# Mutations in a minibinder designed against a DUF5615 domain-containing protein

The target was a DUF5615 domain-containing protein from Cyanophyceae, or possibly one domain of it.

Target sequence: MVRLYADEQFPRQVVELLRSLEHDVLTVQEAGNQGLSDEAVLAFAVNQNRAVLTLNRRDFFRLHRLNQEHCGIIACVDDGERQRMVMNIDQAINGLETLAGKLIRVYRVQPPNLSQ

Starting binder sequence: DIKLELLIMSFYNQARSIRNYVKNTPAKDFSKERFKRRFKKLLRTAELVKERFKEKGLDKKEEKEVMKKFLKLEIELLKLFIKKVKKQ

Folding the sequences together gives this model.
Amino acid sequence: MVRLYADEQFPRQVVELLRSLEHDVLTVQEAGNQGLSDEAVLAFAVNQNRAVLTLNRRDFFRLHRLNQEHCGIIACVDDGERQRMVMNIDQAINGLETLAGKLIRVYRVQPPNLSQ
Amino acid sequence: DIKLELLIMSFYNQARSIRNYVKNTPAKDFSKERFKRRFKKLLRTAELVKERFKEKGLDKKEEKEVMKKFLKLEIELLKLFIKKVKKQ
Repeated sequence: MVRLYADEQFPRQVVELLRSLEHDVLTVQEAGNQGLSDEAVLAFAVNQNRAVLTLNRRDFFRLHRLNQEHCGIIACVDDGERQRMVMNIDQAINGLETLAGKLIRVYRVQPPNLSQ
Repeated sequence: DIKLELLIMSFYNQARSIRNYVKNTPAKDFSKERFKRRFKKLLRTAELVKERFKEKGLDKKEEKEVMKKFLKLEIELLKLFIKKVKKQ
């Protein structure tokens, strides 16, 4: 299963909800890596065999184009509806064994279960 | 209960992903071990739903209805798995 590394600006509530679904999430804060560059965040994630989970889409798109030797990048659009954001991330990575070298884009999509 | 809703939705997301994997992967490329790992995780998520119903003291009739729907999907996935494996 994919292991995740959430960058500094990623919402803590979303991290906690992902963990409640038993996703393996480590944060930049928990790793003691606050204030590091995006390059350093990506390098640490590779060292830990983790895909980066980020709201900083533009910078991580650039890093992906420069070097695809990483364990994955999940670039999310921020979404004030935290449950929706969690379910869109869950849907995007469920069924994947690895994100190595891949860039996954997660958007604001209304999941069917939330529209009951 | 937000956690219960997310767990139920995650179960359906996982079931859909497994169904798509079985249906869209040619028999020659189909991995039994990949299916088994994903199916095991699906069953773990079903256990978490059942545990959450108990933890929150929620309605037992609703729990039985949800778990019955999960069981139907689990059986469907196993039937698809067996059919795919027979083609190998």

Every structure and binding outcome described here was predicted by computation, and none was measured.

1. With binder leucine 7 changed to threonine and serine 10 to glutamate, predicted binding fell sharply against the starting design, which remained the reference. Both original residues, in helix 1, had rested against target Leu21, and Ser10 had hydrogen-bonded to target Asp90. The mutant could not be placed reliably on the target. Glutamate may have been repelled by Asp90, and threonine offered Leu21 less hydrophobic surface, but the effects were not separated.

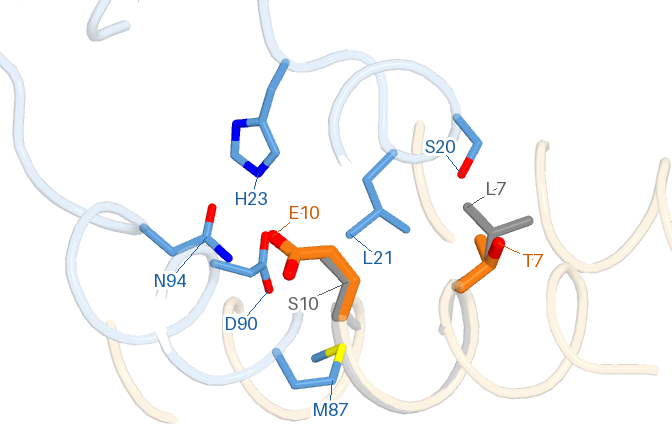
Serine 10 to glutamate and leucine 7 to threonine, overlaid on the reference pose, with old side chains gray, new ones orange and target residues, including Leu21 and Asp90, blue. Here and below, any dashes link polar atoms that lie close in one sampled model; the text counts only contacts that most of the models share.

2. Carrying leucine 6 to valine and arginine 38 to asparagine, the binder was predicted to bind worse than the reference. Leu6, in helix 1, had contacted target Leu17, Gln83, Val86 and Met87. Valine kept only Gln83 and Met87, and nearby contacts shifted, with binder Leu7 losing target Leu21. Position 38, in helix 2, only grazed the target in either form. Poorer filling of a largely hydrophobic patch was thus a plausible cause.

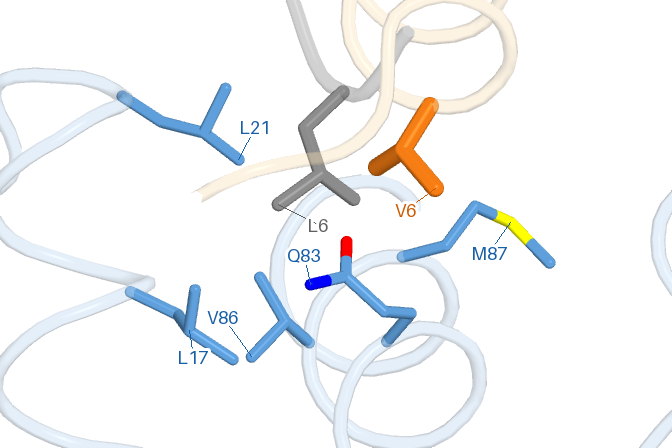
Leucine 6 to valine beside target Leu17, Gln83, Val86 and Met87.

3. Introducing isoleucine 2 to valine and serine 17 to glutamine gave an improvement in predicted binding, and this design became the reference. Both sites lay in helix 1. Val2 preserved the packing against target Gln83, while the hydrogen bond from position 17 moved from the backbone of target Asn94 to that of Gln91. The longer glutamine may have reached its partner more comfortably, although neither mutation was tested alone.

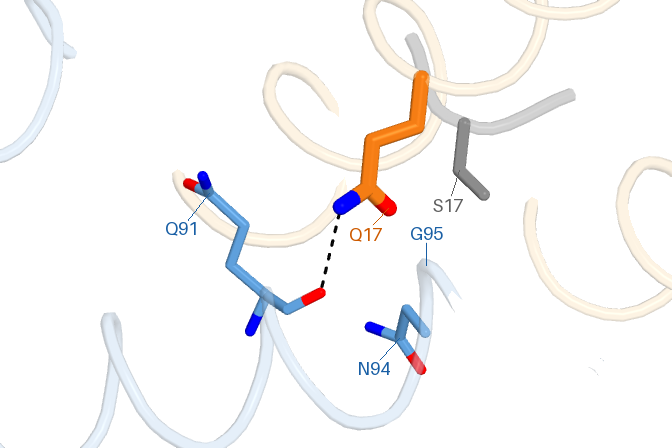
Serine 17 to glutamine beside target Gln91, Asn94 and Gly95.

4. With glutamate 5 changed to isoleucine, leucine 48 to histidine and lysine 69 to threonine, modelled binding dropped steeply. Leu48, in helix 2, had lain against target Glu22, whereas Glu5, in helix 1, had only brushed target Gln83, and Lys69, in helix 3, had lacked a consistent partner. No dependable complex was obtained, leaving the cause unresolved.

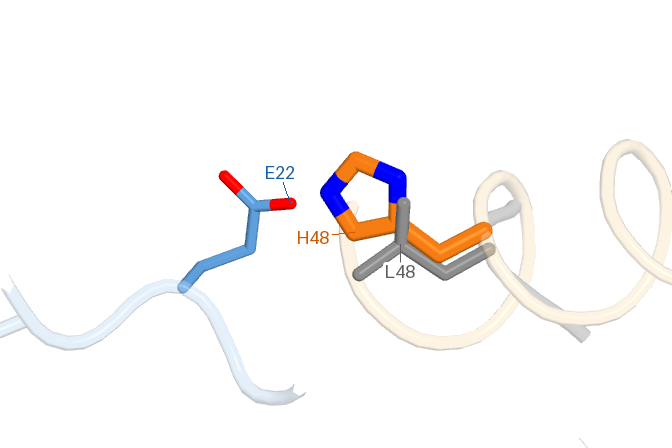
Leucine 48 to histidine beside target Glu22.

5. Carrying proline 26 to lysine and lysine 87 to glutamine, the binder was predicted to bind much like the reference, and the mutations were not kept. Neither position 26, in a loop, nor position 87, in helix 3, engaged the target steadily before or after, which was consistent with this tolerance.

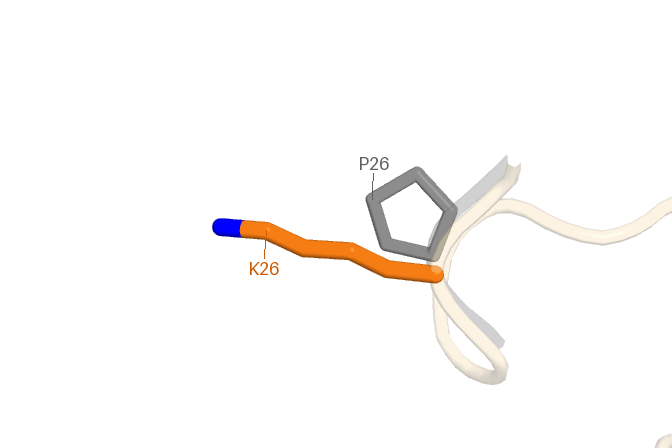
Proline 26 to lysine, with no target residue near enough to be drawn.

6. Introducing valine 2 to histidine and arginine 16 to valine produced a large decline in predicted binding. His2 stayed against target Gln83 and added a hydrogen bond to it. Arg16, in helix 1, had hydrogen-bonded to target Gln91 and leaned on Pro112, whereas valine met only target Leu114. Losing the long polar side chain may have outweighed the new bond, though histidine could also have carried a cost.

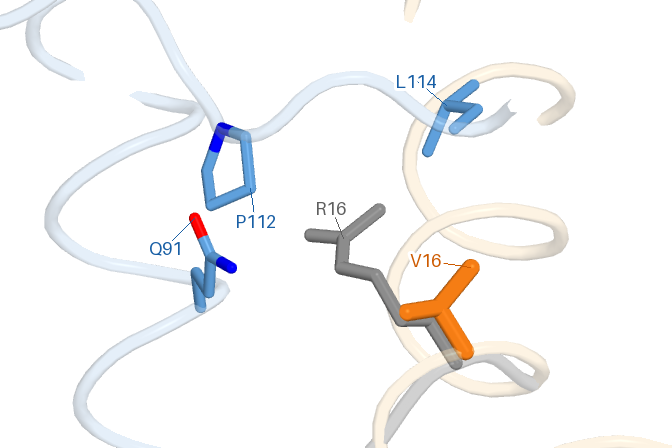
Arginine 16 to valine beside target Gln91, Pro112 and Leu114.

7. With glutamate 5 changed to methionine and lysine 41 to asparagine, predicted binding went down. Position 5 lost its faint contact with target Gln83. Position 41, in helix 2, exchanged target Asn94 for target Met1, while binder Gln17 picked up packing against Asn94. These modest rearrangements did not clearly explain the decline.

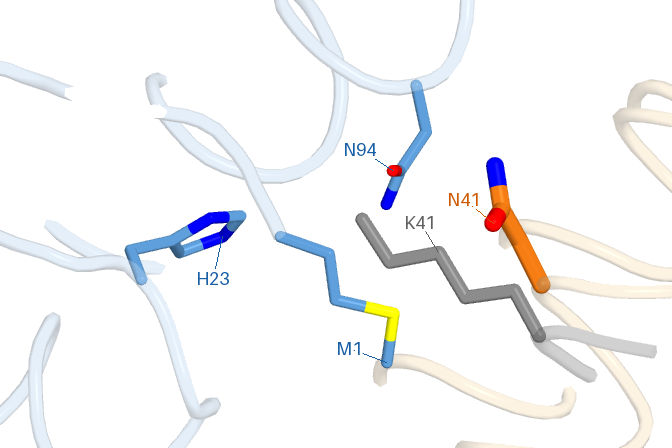
Lysine 41 to asparagine beside target Met1, His23 and Asn94.

8. Carrying glutamate 5 to glutamine and leucine 6 to glutamate, the binder was expected to bind far worse than the reference. Its position on the target became uncertain. Glu5 had been peripheral, but Leu6 had covered target Leu17, Gln83 and Met87. Burying a carboxylate beside leucine and methionine is generally costly, so this result, like design 2, suggested that position 6 needed a well-fitting hydrophobic side chain.

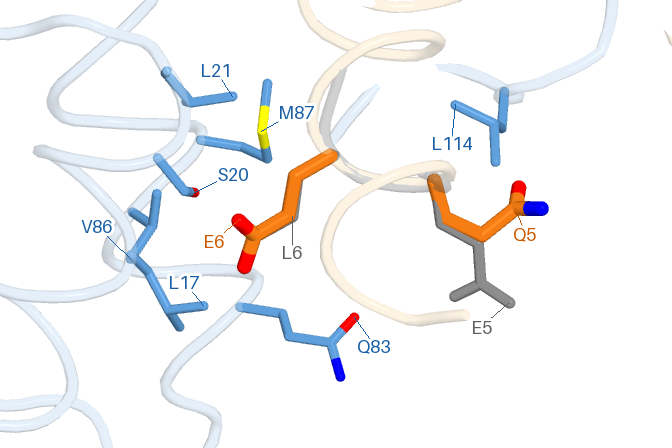
Leucine 6 to glutamate and glutamate 5 to glutamine, overlaid on the reference pose, near target Leu17, Gln83 and Met87.

9. Introducing leucine 48 to asparagine and lysine 69 to leucine brought a steep decline in computed binding. Asn48 formed a hydrogen bond to target Glu22 in place of leucine's packing, and position 69 still had no stable target contact. Nonpolar contact may have mattered more here than a bond for which water could compete, although an indirect effect of Leu69 was not excluded.

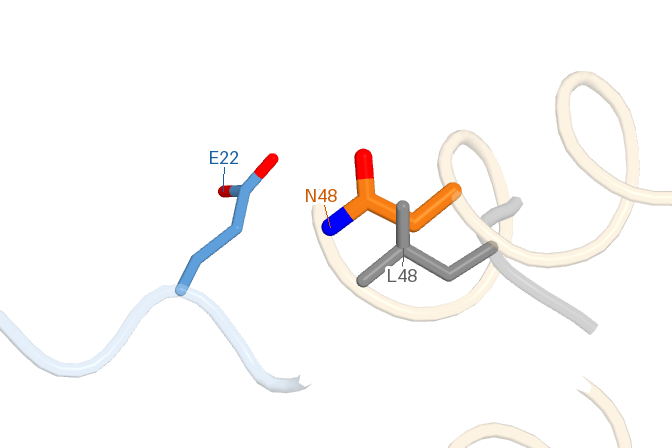
Leucine 48 to asparagine beside target Glu22.

10. With glutamate 5 changed to aspartate and lysine 41 to glutamate, predicted binding fell greatly, and no reliable arrangement of the complex emerged. The first mutation preserved the charge next to target Gln83, while the second reversed the charge of a residue that had touched target Asn94. Together with design 7, this suggested a preference for positive charge at position 41, but both designs also altered Glu5.

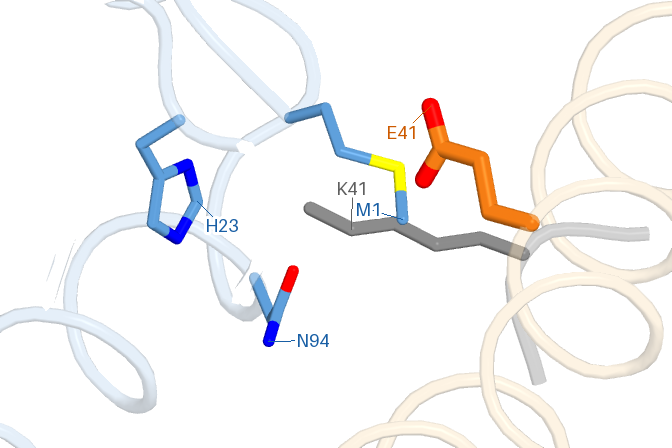
Lysine 41 to glutamate beside target Met1, His23 and Asn94.

11. Carrying asparagine 13 to histidine and arginine 44 to lysine, the binder was predicted to bind much worse than the reference. Asn13, in helix 1, had lightly touched target Met87 and Gln91, and Arg44, in helix 2, had formed a salt bridge with target Glu22. The new contacts were too uncertain to assign. Histidine may have been too bulky, or lysine may have failed to reproduce arginine's reach and bonding geometry.

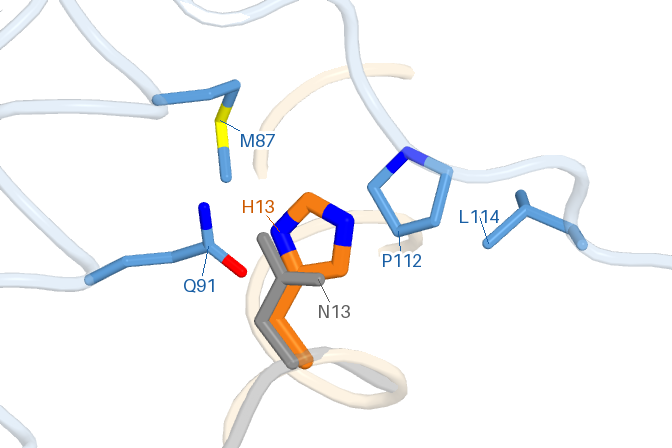
Asparagine 13 to histidine beside target Met87, Gln91, Pro112 and Leu114.

12. Introducing arginine 16 to glutamine, arginine 37 to methionine and lysine 69 to isoleucine led to a decline in modelled binding. Position 16 lost its hold on target Gln91 and Pro112. Met37, in helix 2, still lay against target Glu97 but could not retain arginine's salt bridge, and position 69 remained unengaged. Either loss of polar contact could have contributed.

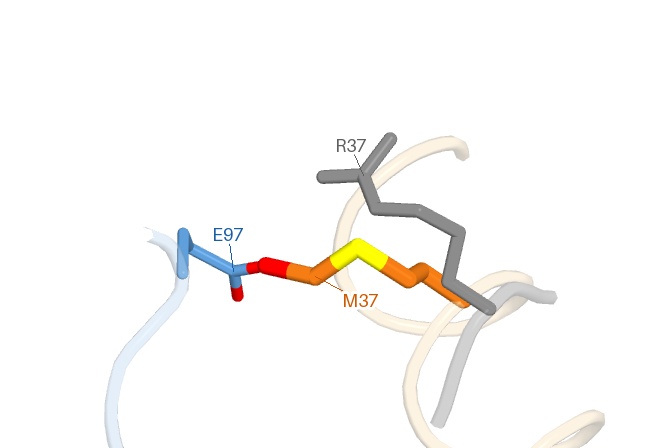
Arginine 37 to methionine beside target Glu97.

13. With leucine 6 changed to tryptophan, arginine 16 to methionine and leucine 48 to alanine, predicted binding decreased sharply. The binder had no well-defined placement. Tryptophan may have crowded the site at target Leu17, Gln83 and Met87, methionine could not donate arginine's hydrogen bond to target Gln91, and alanine offered target Glu22 little surface. Their contributions could not be distinguished.

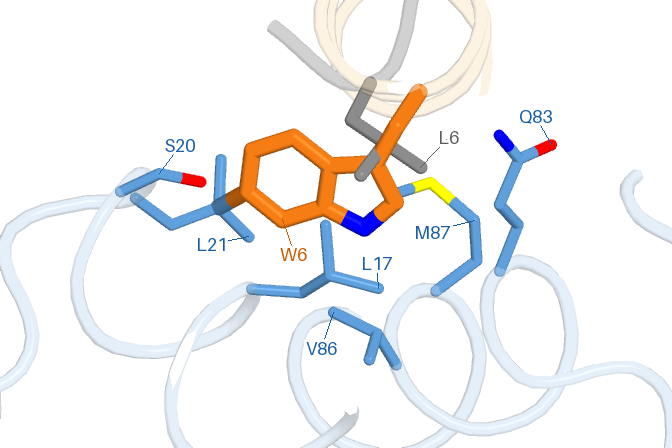
Leucine 6 to tryptophan beside target Leu17, Gln83, Val86 and Met87.

14. Carrying glutamate 5 to glutamine and leucine 48 to valine, the binder was predicted to bind far more weakly than the reference. Gln5 lost a marginal contact with target Gln83, and Val48 still touched target Glu22, so the contacts did not account for the size of the loss. Valine's shorter reach and lower helix propensity were possible factors, as was the loss of charge at position 5.

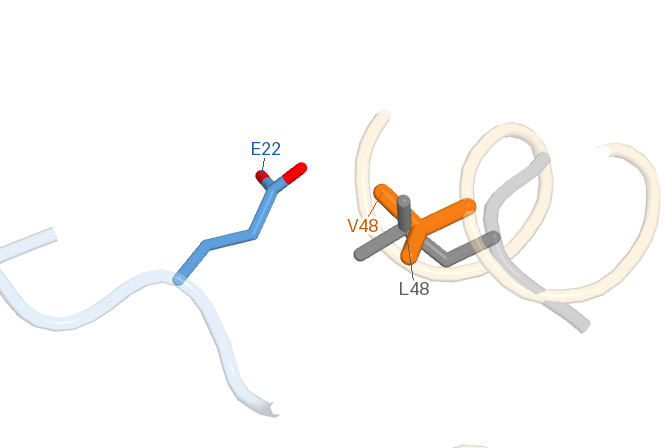
Leucine 48 to valine beside target Glu22.

15. Introducing leucine 7 to methionine, proline 26 to lysine and valine 66 to threonine yielded a large improvement in predicted binding, and this design became the reference. Met7 maintained the contact with target Leu21, which binder Leu48 now also reached. Neither position 26 nor position 66, in helix 3, had a lasting target contact before or after. Flexible methionine may have let both helices settle around Leu21. Lys26 had appeared without evident benefit in design 5, but none of the three mutations was isolated.

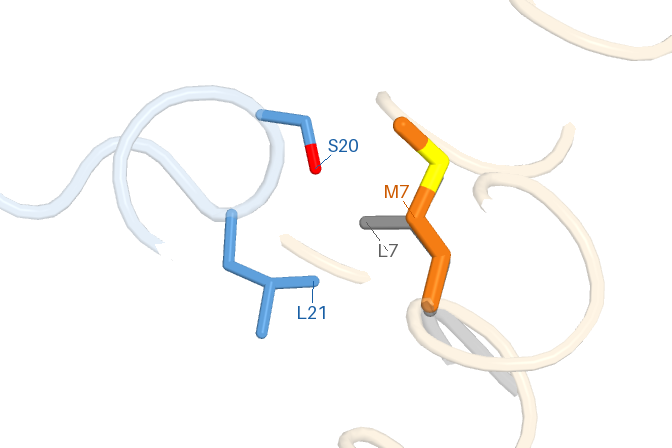
Leucine 7 to methionine beside target Ser20 and Leu21.

16. With asparagine 24 changed to glutamine and arginine 44 to asparagine, predicted binding went down. Position 24, in helix 1, made no persistent target contact in either form. Arg44 had both packed against target Glu22 and formed a salt bridge with it. The short, neutral asparagine did neither, which was the likelier reason for the decline.

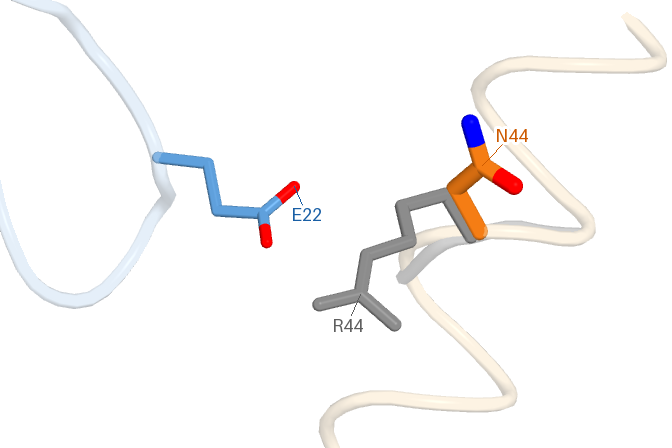
Arginine 44 to asparagine beside target Glu22.

Design 15 was the best overall, with a confidently modelled interface and far better predicted binding than the start. It carried isoleucine 2 to valine, leucine 7 to methionine, serine 17 to glutamine, proline 26 to lysine and valine 66 to threonine.

Final binder sequence: DVKLELMIMSFYNQARQIRNYVKNTKAKDFSKERFKRRFKKLLRTAELVKERFKEKGLDKKEEKETMKKFLKLEIELLKLFIKKVKKQ

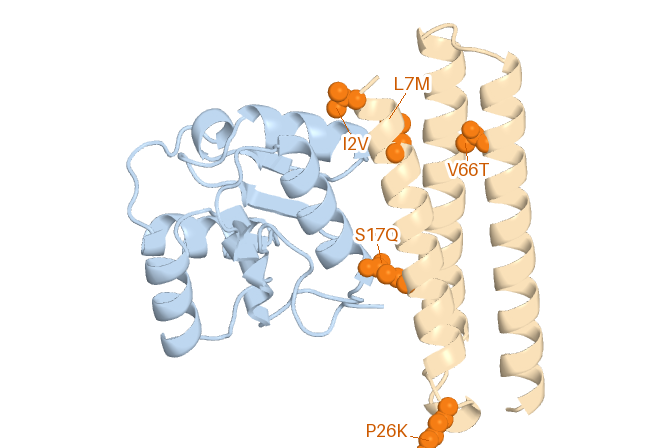
The final complex, with the target pale blue, the binder pale orange and side chains that differ from the start as orange spheres.

The predictions favored well-fitted hydrophobic side chains against the target's helices: binder Leu6 on target Leu17, Gln83 and Met87, Met7 on Leu21, and Leu48 on Leu21 and Glu22. Binder Val2, Lys3 and Met9 added packing against target Gln83, Ser20 and Met87, respectively. Further along helix 1, the favored design used neutral polar residues, with Ser10 hydrogen-bonded to target Asp90, Asn13 and Gln17 bonded to target Gln91, and Gln14 against target Asn94. On helix 2 the predictions favored long basic side chains, with Arg34, Arg37 and Arg38 paired with target Glu97, Arg44 paired with target Glu22, and Lys41 against target Asn94.

They disfavored designs with a smaller, charged or much bulkier residue at binder position 6, a shorter or polar residue at 48, glutamate at 10 or 41, or a replacement for Arg16, Arg37 or Arg44. Every design that altered Glu5 also fared worse, despite its marginal contact. Because mutations always came in combination, these preferences for individual positions remained inferences.